# Fitting an antibody Fv to an archaeal lipoate-protein ligase

The target is a lipoate-protein ligase from Archaea, or possibly one domain of it. The binder is an antibody Fv with a heavy chain (HC) and a light chain (LC). Every structure and binding outcome here is computed, and none is measured.

Target sequence: MKKEVTTKKAGGKLLRVKVDYTGDTINNVVLGGDFFMHPEEKIEELENSLKNTKVADVKKRVYEVVDGVVLYGVDADTIVESVLEAAK

Starting Fv: VH: DVQLVESGGGLVQPGGSRKLSCAASGFDFTYHLRHWVRQAPEMGLEWVAYITAGGNKAYYGDTVKGRFTISRDNPKNTLFLQMTSLRSEDTAMYYCARFDNYNVGLITLEDYWGQGTSVTVSS VL: NIMLTQSPSSLAVSAGERVTMSCKSTQSLDLSEFKISYLAWYQQKPGQSPKLLIYWGPYRASGVPDRFTGSGSGTDFTLTINSVQPEDLAVYYCHQYQGYYTFGGGTKLEIK

The site runs from a helix bearing Lys59, Lys60, Tyr63 and Glu64, through a loop at Asp67–Val69 and a strand at Val70–Tyr72, to a loop at Gly73–Asp75. Strand residues Phe36 and His38 and the Ala10–Gly12 loop complete it.

Numbering is sequential along each chain. Binder residues are marked HC or LC, and unmarked residues are the target's. Each mutant is compared with the working design, the best so far, which is initially the starting Fv.

## The helix, strands and flanking loop

HC Y31I + H32K is a predicted impairment. HC Tyr31 lies against Lys59, Lys60 and Tyr63, while HC His32 touches Tyr63 and hydrogen-bonds to it. The mutant cannot be placed reliably on the target. Removing two rings and bringing a positive charge near the lysines could both contribute, but their effects cannot be separated.

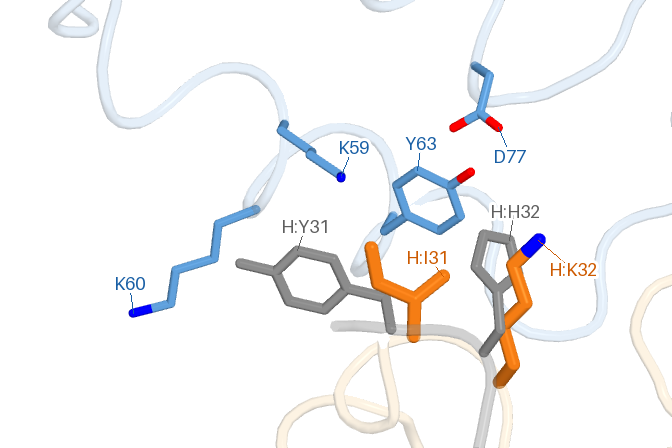
HC Y31I + H32K near Lys59, Lys60 and Tyr63, with old side chains in gray, new ones in orange and target residues in blue. The close-ups each come from a single predicted structure, whose polar contacts are dashed; the discussion ignores those that don't recur across predictions.

If LC F34L + Y38F is made, the Fv is predicted to bind about equally well. LC Leu34 keeps the phenylalanine's contacts with Phe36 and Tyr72 but loses His38, and LC Phe38 still rests on Val70. Apparently the first position can do without its ring and the second without its hydroxyl. The working design is unchanged.

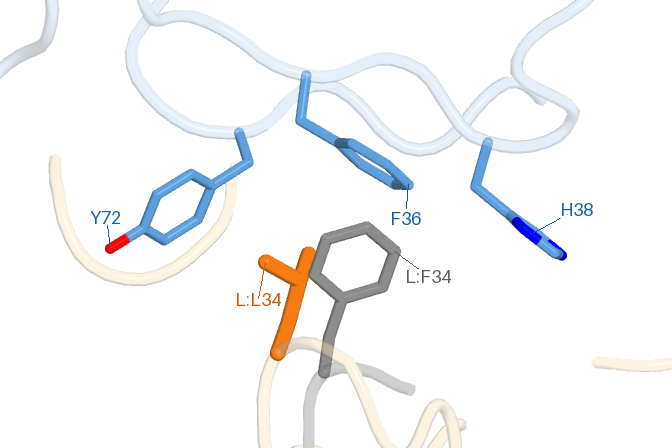
LC F34L beside Phe36, His38 and Tyr72.

The computed effect of HC L106P on binding is neutral. HC Leu106, in CDR-H3, only grazes Gly11 and Gly12. Proline settles against Gly11, and HC Ile107 gains contact with Val74, but this added packing brings no clear benefit and leucine stays.

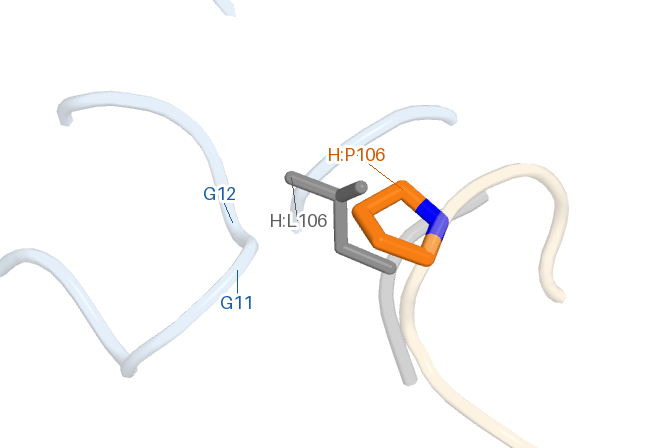
HC L106P beside Gly11 and Gly12.

With HC D28W + V104M, the Fv is expected to hold the target much less firmly. HC Asp28 forms a salt bridge with Lys59, which tryptophan cannot replace. HC Val104 packs against Tyr72 and makes backbone hydrogen bonds with Leu71 and Gly73, an arrangement the longer methionine might disturb. No dependable pose emerges, and either mutation could be responsible.

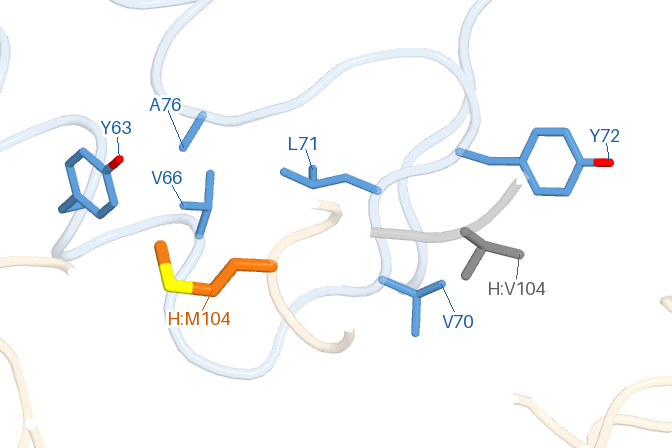
HC V104M superposed on the earlier design's pose, with Val70, Leu71 and Tyr72 among the residues drawn.

The LC Y59R mutant is predicted to bind about as well as the working design. Tyrosine and arginine alike merely brush Tyr72 from this CDR-L2 position, which may explain why adding a charge matters so little. The mutation is not kept.

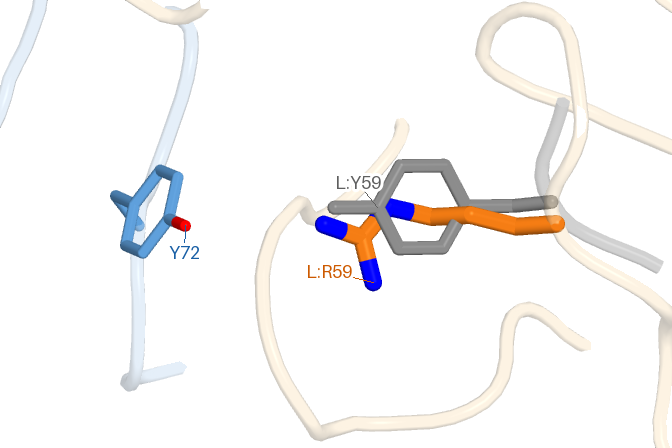
LC Y59R near Tyr72.

## Asp67 and the CDR-H3 contacts

HC R34M + L106T is predicted to be a large impairment. Methionine cannot reproduce the salt bridge from HC Arg34 to Asp67, and threonine puts a polar group at the lightly engaged HC position 106. The complex has no reliable pose. The lost charge is the likelier cause, although this pair does not isolate it.

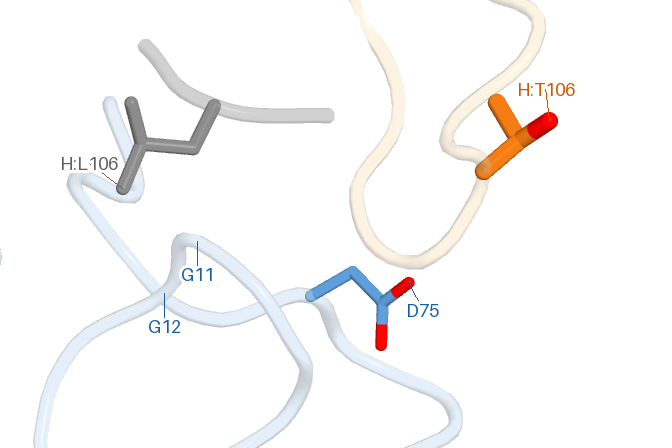
HC L106T overlaid on the earlier design's pose, near Gly11, Gly12 and Asp75.

If HC R34Y is made, predicted binding is worse. The arginine is now replaced alone, and again the pose is uncertain. Tyrosine can donate a hydrogen bond but is neutral, like methionine, so both results suggest that Asp67 needs a positive partner.

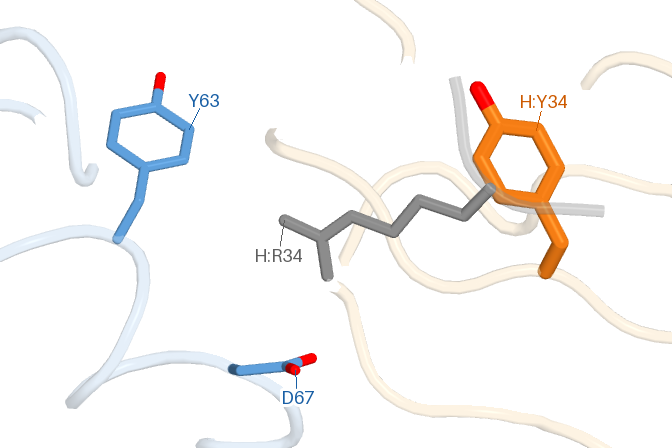
HC R34Y near Tyr63 and Asp67.

HC Y102W + LC F34I has a favorable computed effect on binding. HC Trp102 retains the tyrosine's contact with Gly68 and its backbone hydrogen bond with Leu71, and also reaches Val69. LC Ile34 holds Phe36 and Tyr72 while giving up His38, and HC Leu106 gains Gly73.

A broad indole plausibly suits the surface left open by a glycine, which has no side chain. Neither mutation is tested alone, however, so the credit belongs to the pair. Both enter the working design.

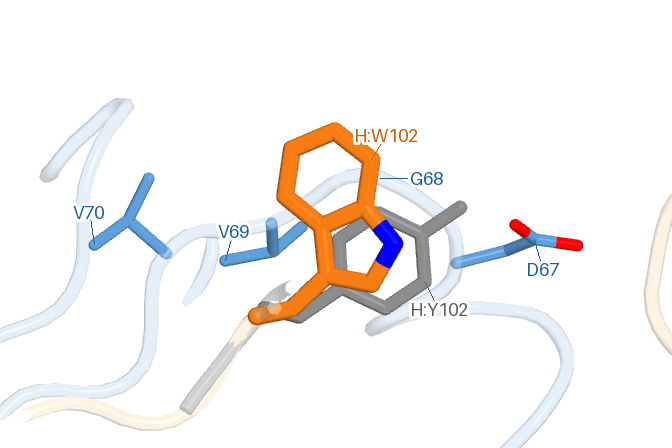
HC Y102W beside Asp67, Gly68, Val69 and Val70.

With HC Y31P + LC Y59L, the modelled hold on the target is far weaker. Proline removes the ring lying on Lys59, Lys60 and Tyr63 and constrains the CDR-H1 backbone, and no trustworthy pose results. LC Tyr59 hardly reaches Tyr72 and has already tolerated arginine, so suspicion falls mainly on the proline.

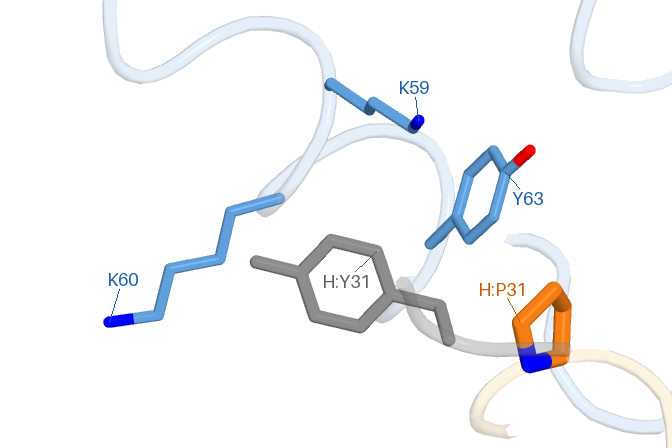
HC Y31P near Lys59, Lys60 and Tyr63.

The HC N103T mutant is expected to bind about equally well. Asparagine and threonine both sit against Asp75, suggesting that either small polar side chain serves here. The working design keeps asparagine.

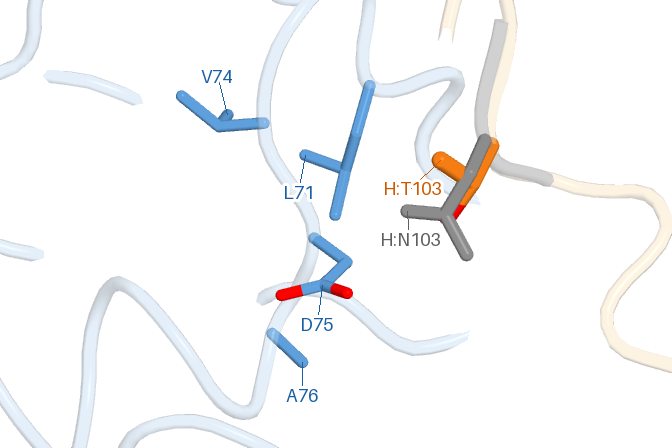
HC N103T near Leu71, Val74, Asp75 and Ala76.

## The light chain around Val70

LC Y38S is predicted to impair binding. LC Tyr38 joins LC Leu31 and LC Trp56 in covering Val70, and with serine in its place the pose becomes uncertain. Since phenylalanine was tolerated earlier, the likely requirement is the ring's nonpolar bulk, which serine lacks despite having a hydroxyl.

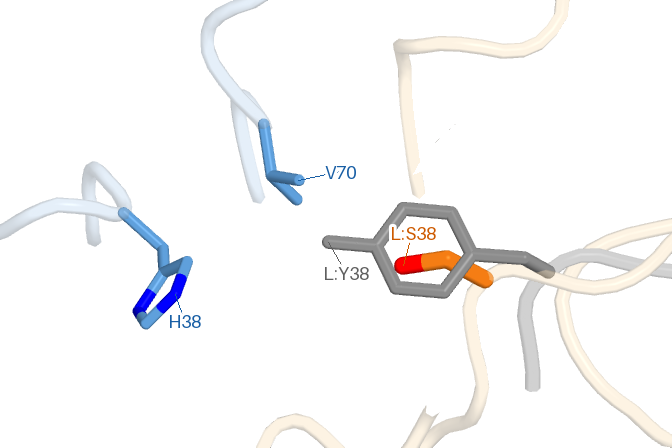
LC Y38S near His38 and Val70.

If HC I107T + LC Y38I is made, the Fv is expected to bind less well. LC Ile38 still touches Val70, but HC Thr107 loses the isoleucine's packing on Ala10 and Gly11 and finds no lasting substitute. Elsewhere, HC His32 loses its hydrogen bond and packing with Tyr63, and HC Val104 leaves Tyr72. These scattered losses suggest a shift of the whole Fv, which cannot be assigned to either mutation.

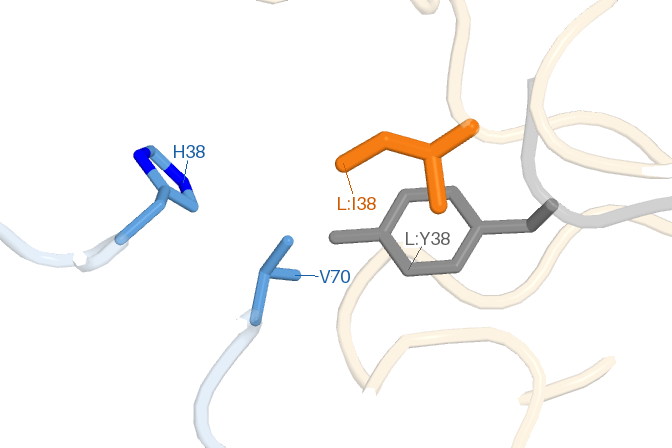
LC Y38I near His38 and Val70.

The predicted effect of LC L31V is unfavorable. LC Leu31 spans the target's His38 and Val70, whereas valine reaches only His38. HC Leu106 also loses Gly73. Both side chains are hydrophobic, so the leucine's extra length appears to be what counts.

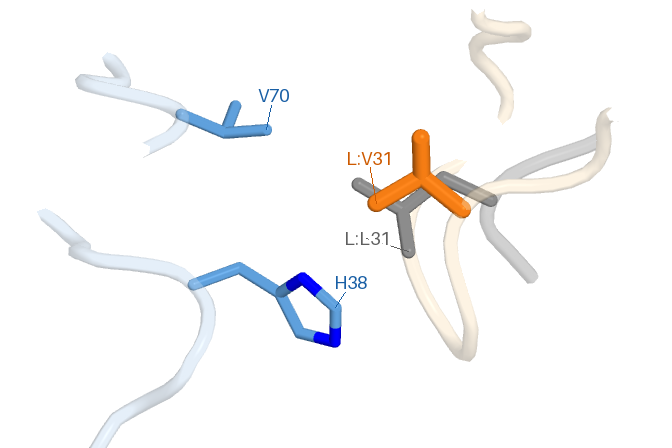
LC L31V near His38 and Val70.

## The heavy chain from Lys59 to Asp75

With HC Y31Q, the Fv is predicted to grip the target much less firmly. This single mutation replaces the ring on Lys59, Lys60 and Tyr63 with a flexible amide and leaves no convincing pose. A flat aromatic face can cover both a tyrosine and the hydrocarbon stems of lysines. Its absence would also fit the earlier isoleucine and proline results.

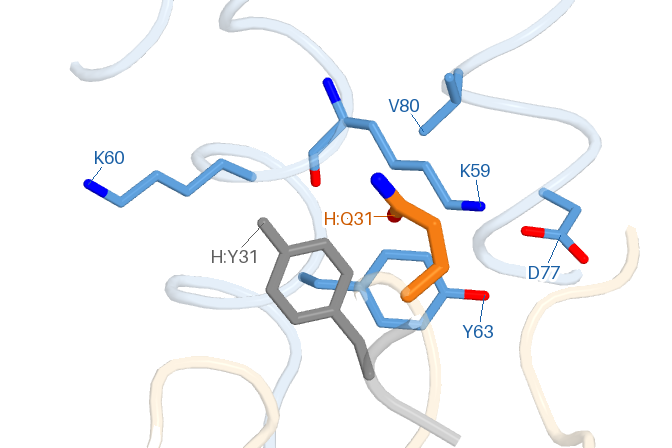
HC Y31Q superposed on the earlier design's pose, with Lys59, Lys60 and Tyr63 among the residues drawn.

The HC L33R mutant is predicted to bind better. HC Leu33 has no persistent contact with the target, but arginine packs against Asp67 and forms a salt bridge with it. In exchange, HC Arg34 loses its own bridge, HC Tyr50 its hydrogen bond to Asp67, and HC His32 its hydrogen bond to Tyr63.

Asp67 thus changes partners. A tally of bonds would not explain the gain, but position 33 may offer the charge a better approach. The mutation joins the working design.

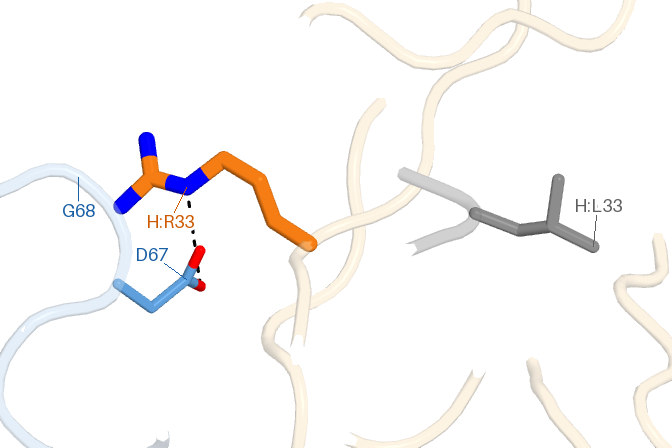
HC L33R near Asp67 and Gly68, with the old binder overlaid on the new pose.

HC A53V is a predicted improvement. HC Ala53, in CDR-H2, makes only glancing contact with Asp67. Valine packs against Tyr63, Glu64 and Asp67, and its backbone hydrogen-bonds to Asp67. The two added methyl groups seem to fill a space where the helix meets the loop, and the mutation is carried forward.

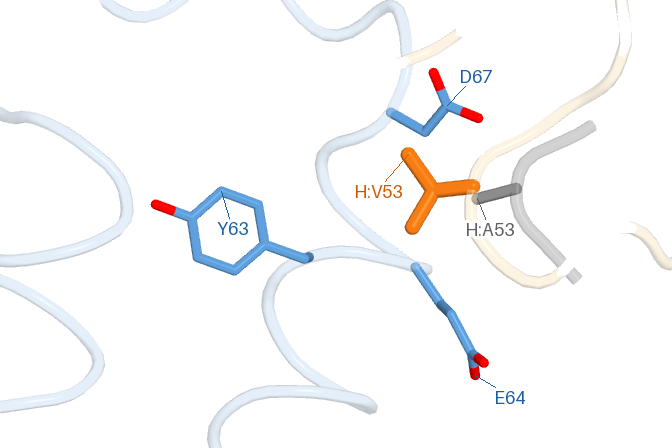
HC A53V beside Tyr63, Glu64 and Asp67.

If HC V104N is made, predicted binding is far worse. HC Val104 packs on Tyr72 and pairs its backbone with Leu71, while asparagine does neither and only skims Asp75. HC Asn103 also loses its hydrogen bond to the Val74 backbone, and HC Ile107 its contact with Asp75.

Valine's branched side chain favors an extended backbone, so it may support both the pairing and the neighboring loop. Asparagine and the earlier methionine both lack that branch next to the backbone. Valine stays.

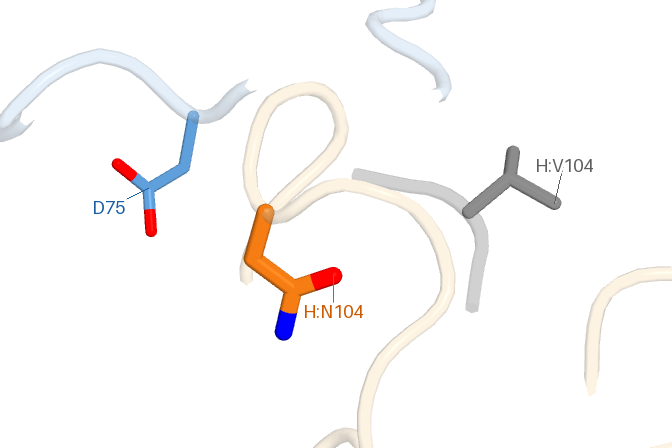
HC V104N near Asp75, with the old binder overlaid on the new pose.

## The whole interface

The best design carries HC L33R + A53V + Y102W and LC F34I. It is predicted to bind far better than the starting Fv, with moderate confidence in the modelled interface.

Final Fv: VH: DVQLVESGGGLVQPGGSRKLSCAASGFDFTYHRRHWVRQAPEMGLEWVAYITVGGNKAYYGDTVKGRFTISRDNPKNTLFLQMTSLRSEDTAMYYCARFDNWNVGLITLEDYWGQGTSVTVSS VL: NIMLTQSPSSLAVSAGERVTMSCKSTQSLDLSEIKISYLAWYQQKPGQSPKLLIYWGPYRASGVPDRFTGSGSGTDFTLTINSVQPEDLAVYYCHQYQGYYTFGGGTKLEIK

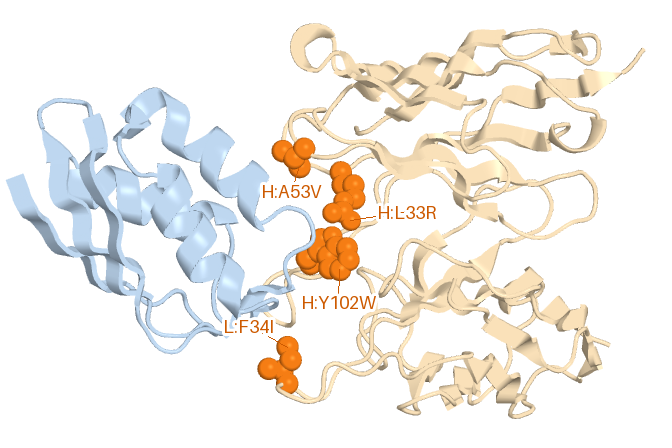
The final complex, with the target in pale blue, the Fv in pale orange and side chains that differ from the start as orange spheres.

Along the helix, the predictions favor an aromatic ring at HC 31 and a compact hydrophobic side chain at HC 53. Asp67 appears to want a positive partner, best supplied by arginine at HC 33. Against the strand, they favor valine at HC 104 and tryptophan at HC 102, both pairing their backbones with Leu71, though the tryptophan's benefit is seen only together with LC Ile34.

On the light chain, the predictions favor nonpolar cover for Val70, with leucine's reach at LC 31 and an aromatic ring at LC 38. An aliphatic side chain at LC 34 suffices against Phe36 and Tyr72. HC 103, HC 106 and LC 59 each tolerate a substitution without clear gain.

The changes to avoid, by these predictions, are removing the ring at HC 31, leaving Asp67 without an arginine, shrinking the side chains over Val70 and placing a polar residue such as asparagine at HC 104.